The target was a type II toxin-antitoxin system YafQ family toxin from a Synergistaceae bacterium.

Target sequence: MRSVRQTRQTAAFKRDFKREIKRASRHILKERLWGVVAALTMGSPLDPSYRDHPLGGNWRGHRECHIAPDLLLLYYLSEDALTLVRLGSHAELFGL

Starting nanobody, numbered sequentially along the chain: DVQLVESGGGVVQPGGSLRLSCVASGYGSSFYLMGWYRQAPGKEREKVAHINTSGKTDYADSAKGRFTISRDESKNTVYLQMNSLRPEDTAAYYCRAFSTSEFRFYWGQGTLVTVSS

This is the structural model for those sequences.
């Protein structure tokens, strides 16, 4: 029987999170980031408001969802693990 | 090291009540979401109830109106008050807590609840 996924964090995600907790409302992170990570580790459907979707190109195999307007979580999902890859604005993650 | 310890399971008649407790411990840990899941023989593990640090709760349809989740932040403890128990509530009940420092869930070993006459 399949159990819940293990969670991993990249070094980049850890830096992104430290930055965002200082900038973003603590309330948003308590409700949405922790909520989406909980759902993903359990394999539960995400609320449509997260607008979760796959990425292509150099990010093939990765997904993104919206924690807040212009605050994105990039992640990679396998059978055994959820990897938190990046957290930030569209410009920070894709466009510079 | 995070450790979750459940207690309060047992055998009870239909219509009866049980109160489950789960103490979460670990140096430096804090927990955002705490909750209860259950797994009956031959079935998938399913959510029963969650409660976050602001006291916001979320119940499975099967639990609404009969079960109450609560937490004591000073003790890192989550409770499940189960009233009006039915035979279909028979399952292993698992405590789960989400660590905010490690971004992961931890599970207890479970406590058995048997509802039979």
């Amino acid at each position: 029987m399949r159990s819940v996924r293990q969670t991993r964090q990249t070094a980049a995600f850890k830096r992104d999170f430290k930055r965002e907790i200082k900038r973003a409302s603590r309330h948003i992170l308590k409700e949405r980031l922790w909520g989406v990570v909980a759902a993903l580790t359990m394999g539960s459907p995400l609320d449509p408001s997260y607008r979760d979707h796959p990425l292509g190109g150099n990010w093939r195999g990765h997904r993104e969802c919206h924690i807040a307007p212009d605050l994105l979580l990039l992640y990679y999902l396998s059978e055994d693990a959820l990897t938190l890859v990046r957290l930030g604005s569209h410009a920070e993650l894709f466009g510079l | 090291d995070v450790q979750l310890v459940e207690s309060g399971g047992g055998v009870v008649q239909p219509g009866g009540s049980l109160r489950l407790s789960c103490v979460a411990s670990g140096y430096g840990s804090s927990f955002y979401l705490m909750g209860w899941y259950r797994q009956a023989p031959g079935k998938e593990r399913e959510k029963v109830a969650h409660i976050n640090t602001s006291g916001k709760t979320d119940y499975a349809d099967s639990a609404k109106g009969r079960f109450t989740i609560s937490r004591d932040e000073s003790k890192n403890t989550v409770y499940l008050q189960m009233n009006s128990l039915r035979p279909e509530d028979t399952a292993a009940y698992y405590c789960r807590a989400f660590s905010t420092s490690e971004f992961r869930f931890y599970w207890g070993q479970g406590t058995l609840v048997t509802v039979s006459s």

All structures and binding outcomes below came from computational prediction, and none was measured.

The first design carried F103N in CDR3, and its predicted affinity decreased sharply. Binder F103 had packed against target Q9, F17, L33, W34, V37 and L84, with its backbone hydrogen-bonded to T7. The variant could not be placed reliably on the target, probably because a small polar amide was a poor fit for this largely hydrophobic pocket.

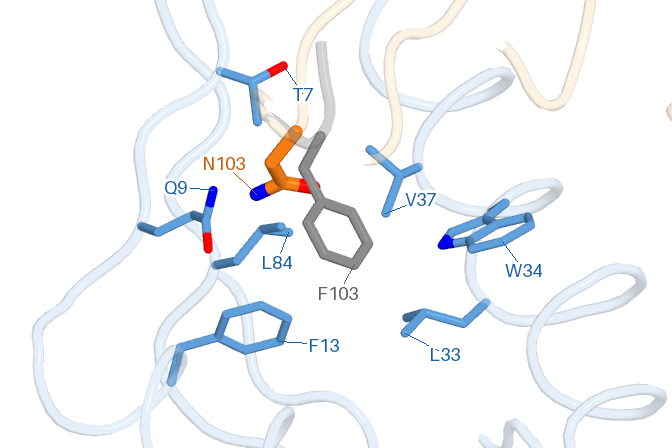
F103N overlaid on the earlier pose near target T7, L33, W34, V37 and L84, with the old side chain gray, the new one orange and target residues blue. In every panel, a dashed line is a polar contact in that particular model; some don't hold up in repeat predictions, and the text doesn't count them.

T100V, also in CDR3, was predicted to impair binding. Binder T100 had rested against target W34, whereas the valine variant had no well-defined binding mode. The two side chains are similar in shape, so the threonine hydroxyl may have mattered, although no hydrogen bond from it to the target was seen.

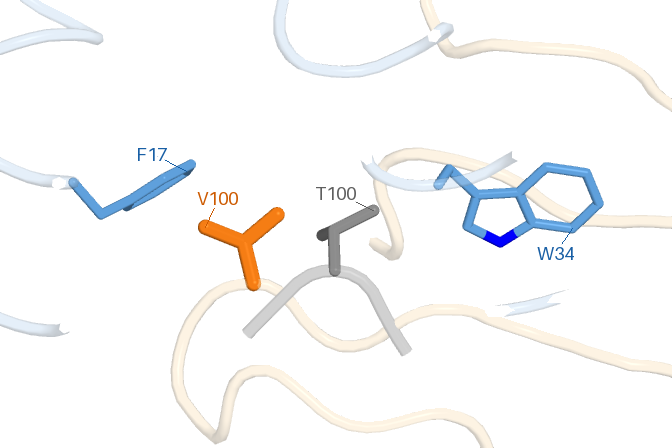
T100V with target F17 and W34.

With S99N in CDR3, predicted affinity increased. Neither serine nor asparagine made a persistent contact with the target, so any effect was presumably indirect, perhaps through the conformation of the loop. This design became the parent sequence.

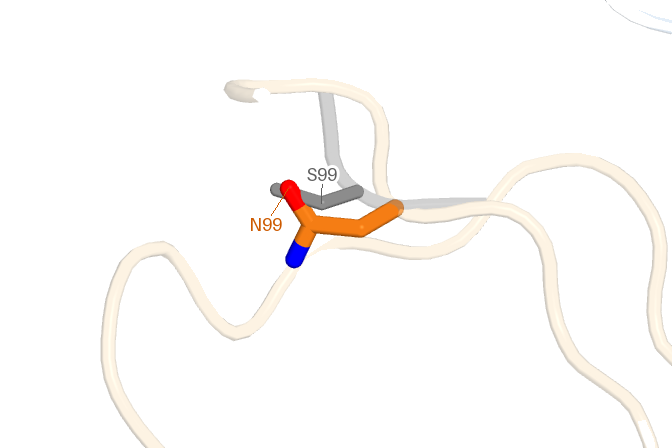
S99N, with no target residue close enough to be shown.

Combining S54I in CDR2 with T100Q, F103T and R104P in CDR3 was predicted to impair binding severely. In the parent, binder T100 and F103 had packed on the target, R104 had only grazed target Q6 and T7, and S54 had no lasting contact. The variant's placement was uncertain. Another small polar residue at 103 was a plausible cause, but the four effects could not be separated.

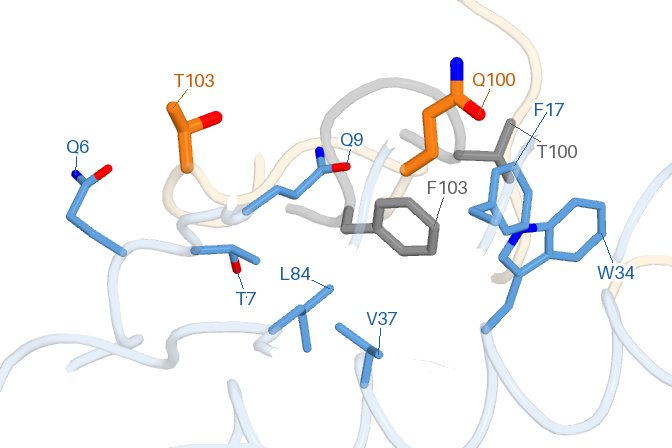
F103T and T100Q overlaid on the parent pose near target T7, F17, W34, V37 and L84.

F105K in CDR3 produced a large decrease in predicted affinity. The binder phenylalanine had lain against A38 and M42 on a target helix, and no dependable complex emerged with lysine. Exchanging a broad ring for a flexible, charged chain probably left this nonpolar patch poorly covered.

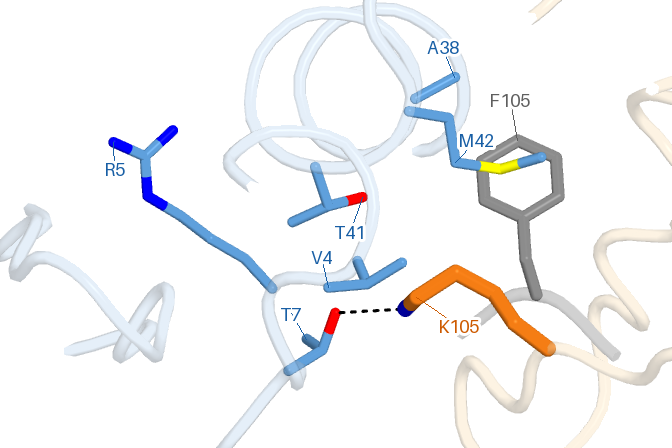
F105K with target V4, A38, T41 and M42.

The next design combined Y32F and L33G in CDR1 with F98Q and F105T in CDR3, and predicted affinity fell steeply. The four original binder residues had together covered target E31, W34, G35, V37, A38 and M42. The variant had no clear docking position, consistent with a loss of hydrophobic bulk along this helical face, though no single substitution could be blamed.

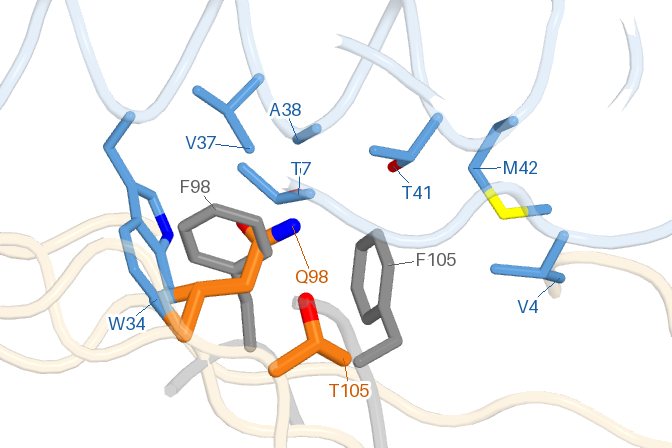
F105T and F98Q with target W34, V37, A38 and M42.

T53K in CDR2 was predicted to impair binding strongly. Binder T53 had formed a hydrogen bond with target E31. Although lysine could in principle pair with that glutamate, the modelled complex was unreliable, suggesting that the position needed a short polar side chain more than a complementary charge.

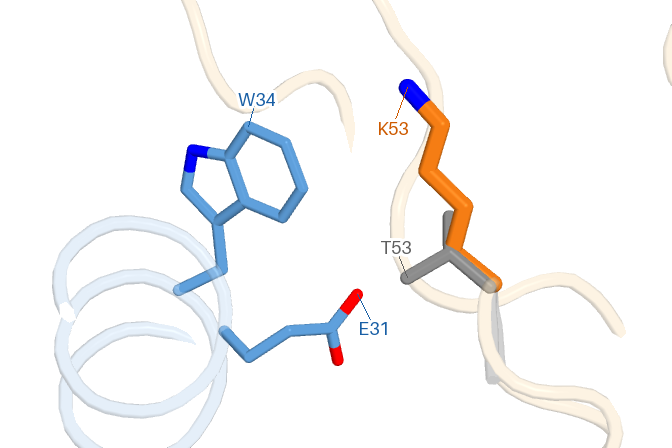
T53K overlaid on the parent pose near target E31 and W34.

For T53I, the decrease in predicted affinity was also large. Isoleucine kept the branching of threonine but lacked a hydroxyl for target E31, and the binding mode was again unresolved. Both results at binder position 53 fitted a need for that hydroxyl, limited room for a larger residue, or both.

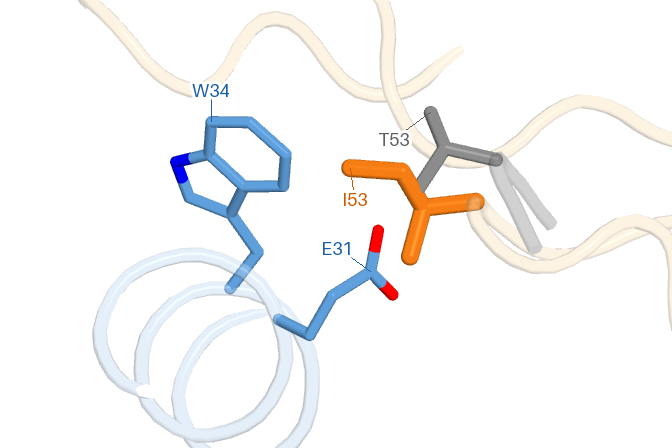
T53I overlaid on the parent pose near target E31 and W34.

F105W left predicted affinity essentially unchanged. The binder tryptophan kept the packing on target A38 and M42, reached V4 and formed a hydrogen bond with T41. Elsewhere, binder F103 gained packing on target T7, while binder R96 lost contact with target M42. The site thus accommodated a larger aromatic ring without evident net benefit, and the parent sequence was retained.

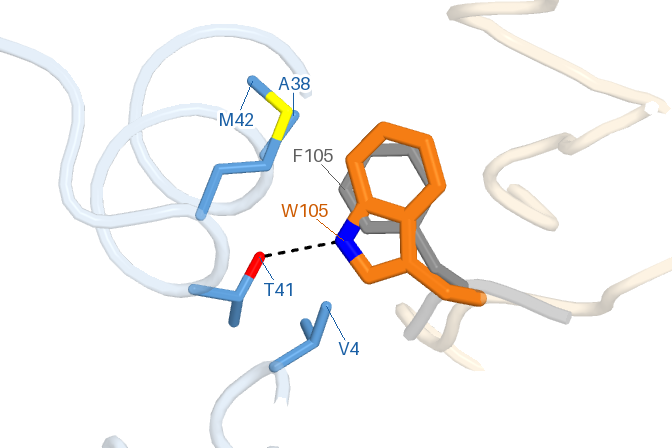
F105W with target V4, A38, T41 and M42.

Predicted affinity decreased with R96S, at the base of CDR3. The long binder arginine had packed on target M42, whereas serine made no sustained target contact. Binder framework residue Y37 now touched that methionine, but apparently did not make up for the shorter side chain.

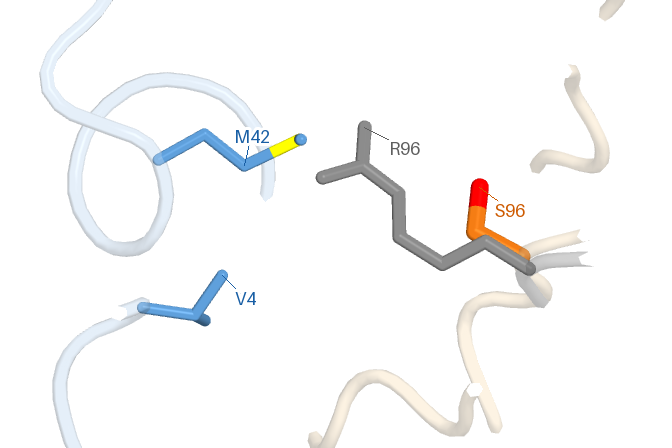
R96S with target V4 and M42.

F103L was predicted to improve binding. The binder phenylalanine had contacted target F17, L33, W34, V37 and L84 and made a backbone hydrogen bond to T7, whereas leucine packed on F13 and F17. Binder H50 also replaced R96 against target M42. The shorter contact list did not explain the gain, although leucine may have fitted the pocket more easily while keeping the hydrophobic character that asparagine lacked. This design became the parent sequence.

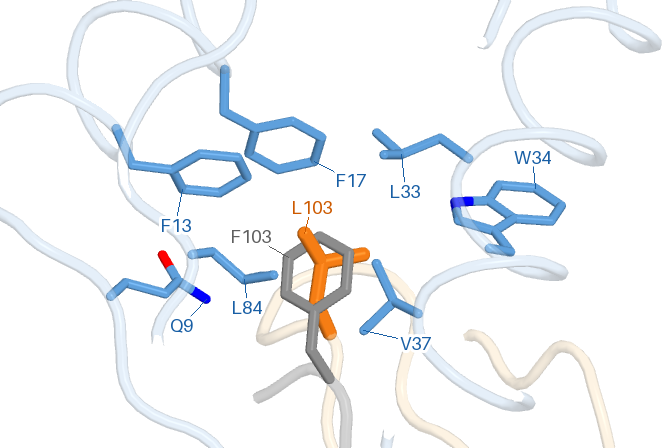
F103L with target F13, F17, L33, W34, V37 and L84.

S54K in CDR2 decreased predicted affinity. Like the serine it replaced, the binder lysine only brushed target E31, and it formed no salt bridge. The added charge thus found no firm partner, but the contacts gave no clear reason for the decline.

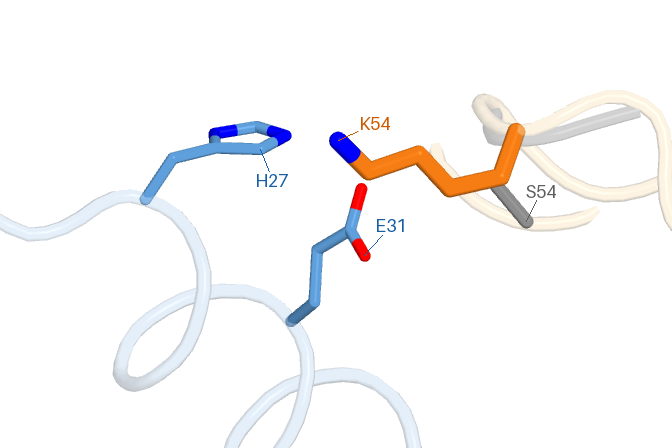
S54K with target H27 and E31.

Y32F in CDR1 was predicted to impair binding. Both binder rings packed on target E31, W34 and G35, so the contacts did not account for the difference. The tyrosine hydroxyl may have suited the polar surroundings of the glutamate or helped to support the binder's own loops.

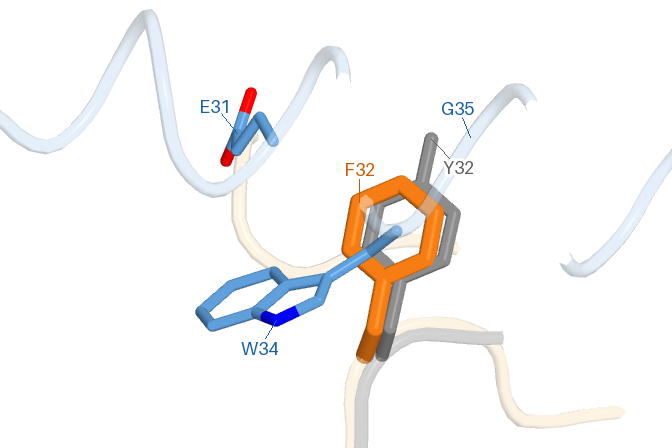
Y32F with target E31, W34 and G35.

When S54K was combined with the CDR3 substitutions F98L, E102D and F105Y, predicted affinity increased. Binder K54 now formed a salt bridge with target E31, while binder T53 lost its hydrogen bond to that residue. Binder L98 kept the packing on target V37 and A38 but not W34, and D102 preserved the backbone hydrogen bond to target Q9. Binder Y105 gave up target A38 and M42, packing instead on T7 and T41 and hydrogen-bonding to T41. Binder Y32 and L33 also gained contact with target A38, and binder Y37 with target V4.

Because S54K alone had been unfavorable, its salt bridge may have depended on a shift brought about by the other changes. No substitution could be credited individually, and all four were carried into the new parent sequence.

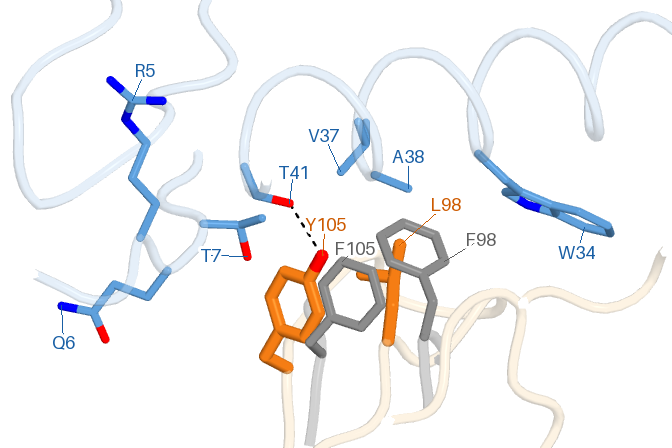
F105Y and F98L with target T7, W34, V37, A38 and T41.

A design carrying Y32V and L33P in CDR1 with L98I and Y105H in CDR3 showed a large decrease in predicted affinity. The replaced binder residues had covered the target helix from W34 to M42, including the hydrogen bond from Y105 to T41. No convincing complex was obtained. Smaller side chains at 32 and 105, or a backbone constrained by proline, could each have disturbed this surface.

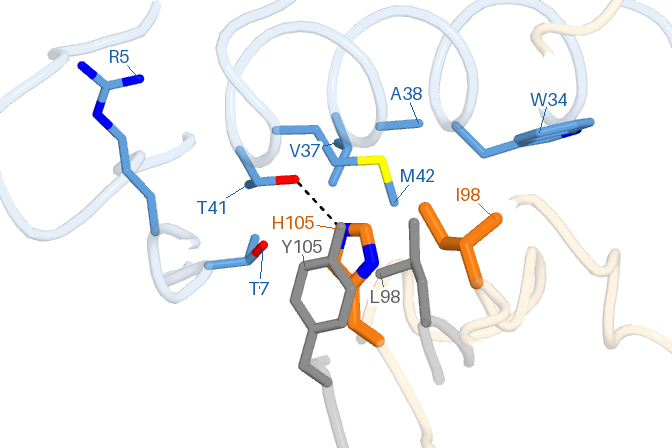
Y105H and L98I with target T7, V37, A38 and T41.

Together, L33P, T100L, R104Y and Y105F were predicted to impair binding greatly. Binder L33 had packed on target A38 and M42, and T100 on W34, while R104 had lain at the fringe of T7 and Q9. The variant's orientation was undetermined. Y105F removed the hydroxyl available to target T41, but earlier parents had tolerated phenylalanine there, so the changes at 33 and 100 seemed likelier causes.

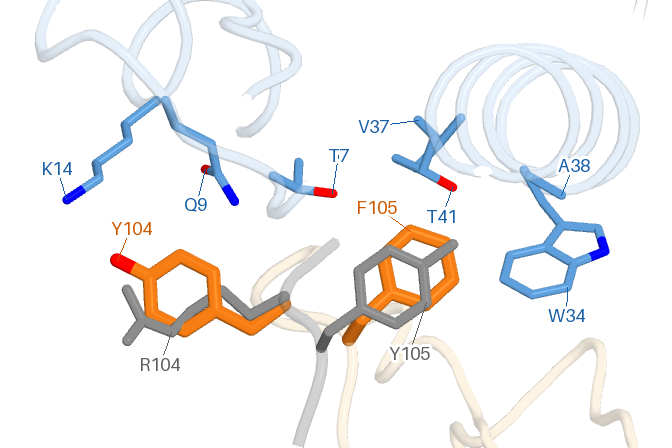
Y105F and R104Y with target T7, Q9, A38 and T41.

Predicted affinity dropped markedly with L33V, T100N, R104Q and Y105F. These milder substitutions affected the same binder contacts with target W34, A38, T41 and M42, and again yielded no trustworthy complex. Proline was therefore not required for a loss at this set of positions. Every design that replaced binder T100 had fared worse, although only T100V tested that position alone.

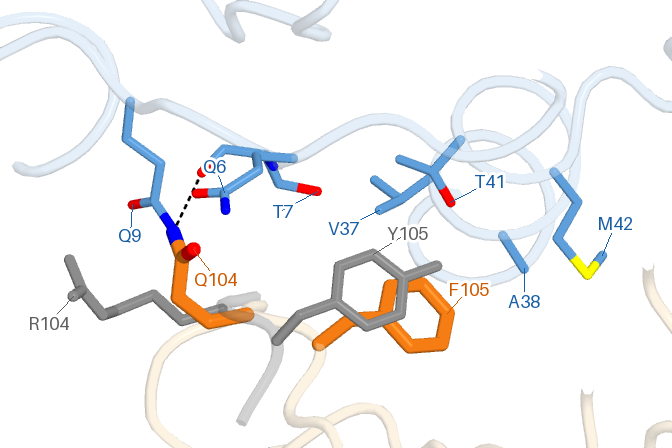
Y105F and R104Q with target T7, Q9, T41 and M42.

N52D in CDR2 had little effect on predicted affinity. Neither binder residue engaged the target consistently, which probably explained why the added negative charge was tolerated. The parent sequence was kept.

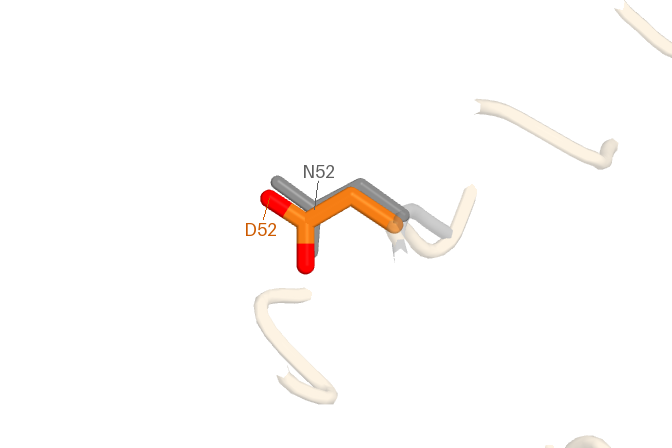
N52D, with no target residue within drawing distance.

H50I in CDR2, together with R96W, D102I and L103R in CDR3, was predicted to impair binding substantially. In the parent, binder H50 had packed on target M42, R96 had hydrogen-bonded to the backbone of target R5, and the backbones of D102 and L103 had bonded to target Q9 and T7. Binder L103 had also sat among target F13, F17, L33, V37 and L84. The variant could not be docked with confidence. Placing a charge in that hydrophobic pocket was a likely cause, though it was not tested separately.

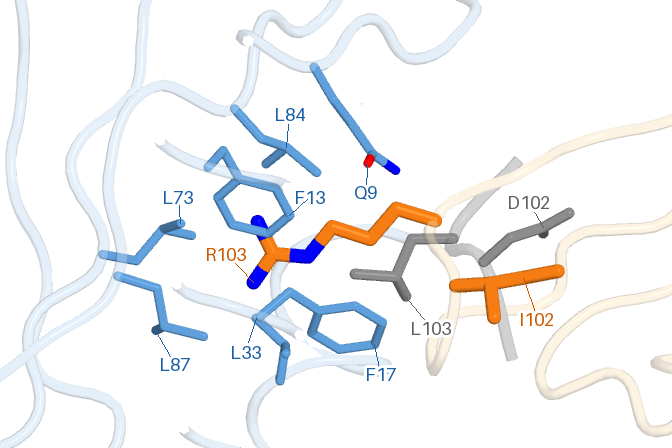
L103R and D102I overlaid on the parent pose near target Q9, F13, F17, L33 and L84.

The best design overall carried S54K, F98L, S99N, E102D, F103L and F105Y. Its interface was modelled with confidence, and its predicted affinity was much higher than that of the starting nanobody.

Final sequence: DVQLVESGGGVVQPGGSLRLSCVASGYGSSFYLMGWYRQAPGKEREKVAHINTKGKTDYADSAKGRFTISRDESKNTVYLQMNSLRPEDTAAYYCRALNTSDLRYYWGQGTLVTVSS

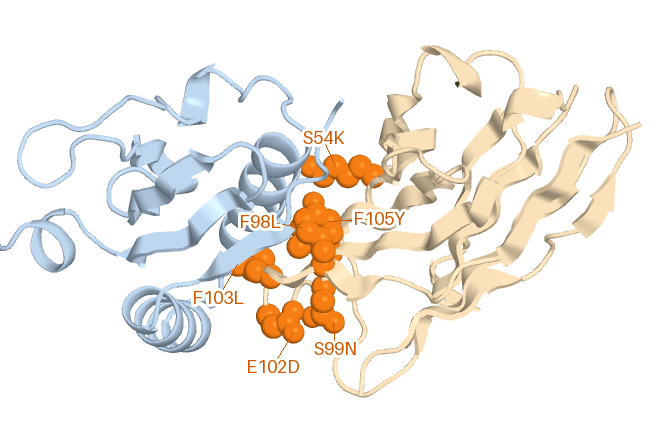
The final complex, with the target pale blue, the binder pale orange and side chains that differ from the start shown as orange spheres.

Overall, the predictions favored a hydrophobic residue at binder position 103, with leucine preferred to phenylalanine, in the pocket formed by target F13, F17, L33, V37 and L84. Beside it, the backbone of binder residues 102 and 103 bonded to the target strand at Q9 and T7. The target helix from W34 to M42 was best covered by binder Y32, L33, H50, L98 and T100, with an aromatic residue at 105, where tyrosine or tryptophan could hydrogen-bond to target T41. At the edges, binder Y37 and W107 packed on target V4, and binder R96 reached the backbone of target R5. The predictions also favored binder N99, despite its lack of a steady contact, and a polar partner for target E31, supplied first by binder T53 and later by K54, which was favorable only in combination.

They disfavored polar or charged side chains at binder position 103, lysine at 105, a larger residue at 53, shortening of R96, and removal of the hydroxyl from Y32 or T100.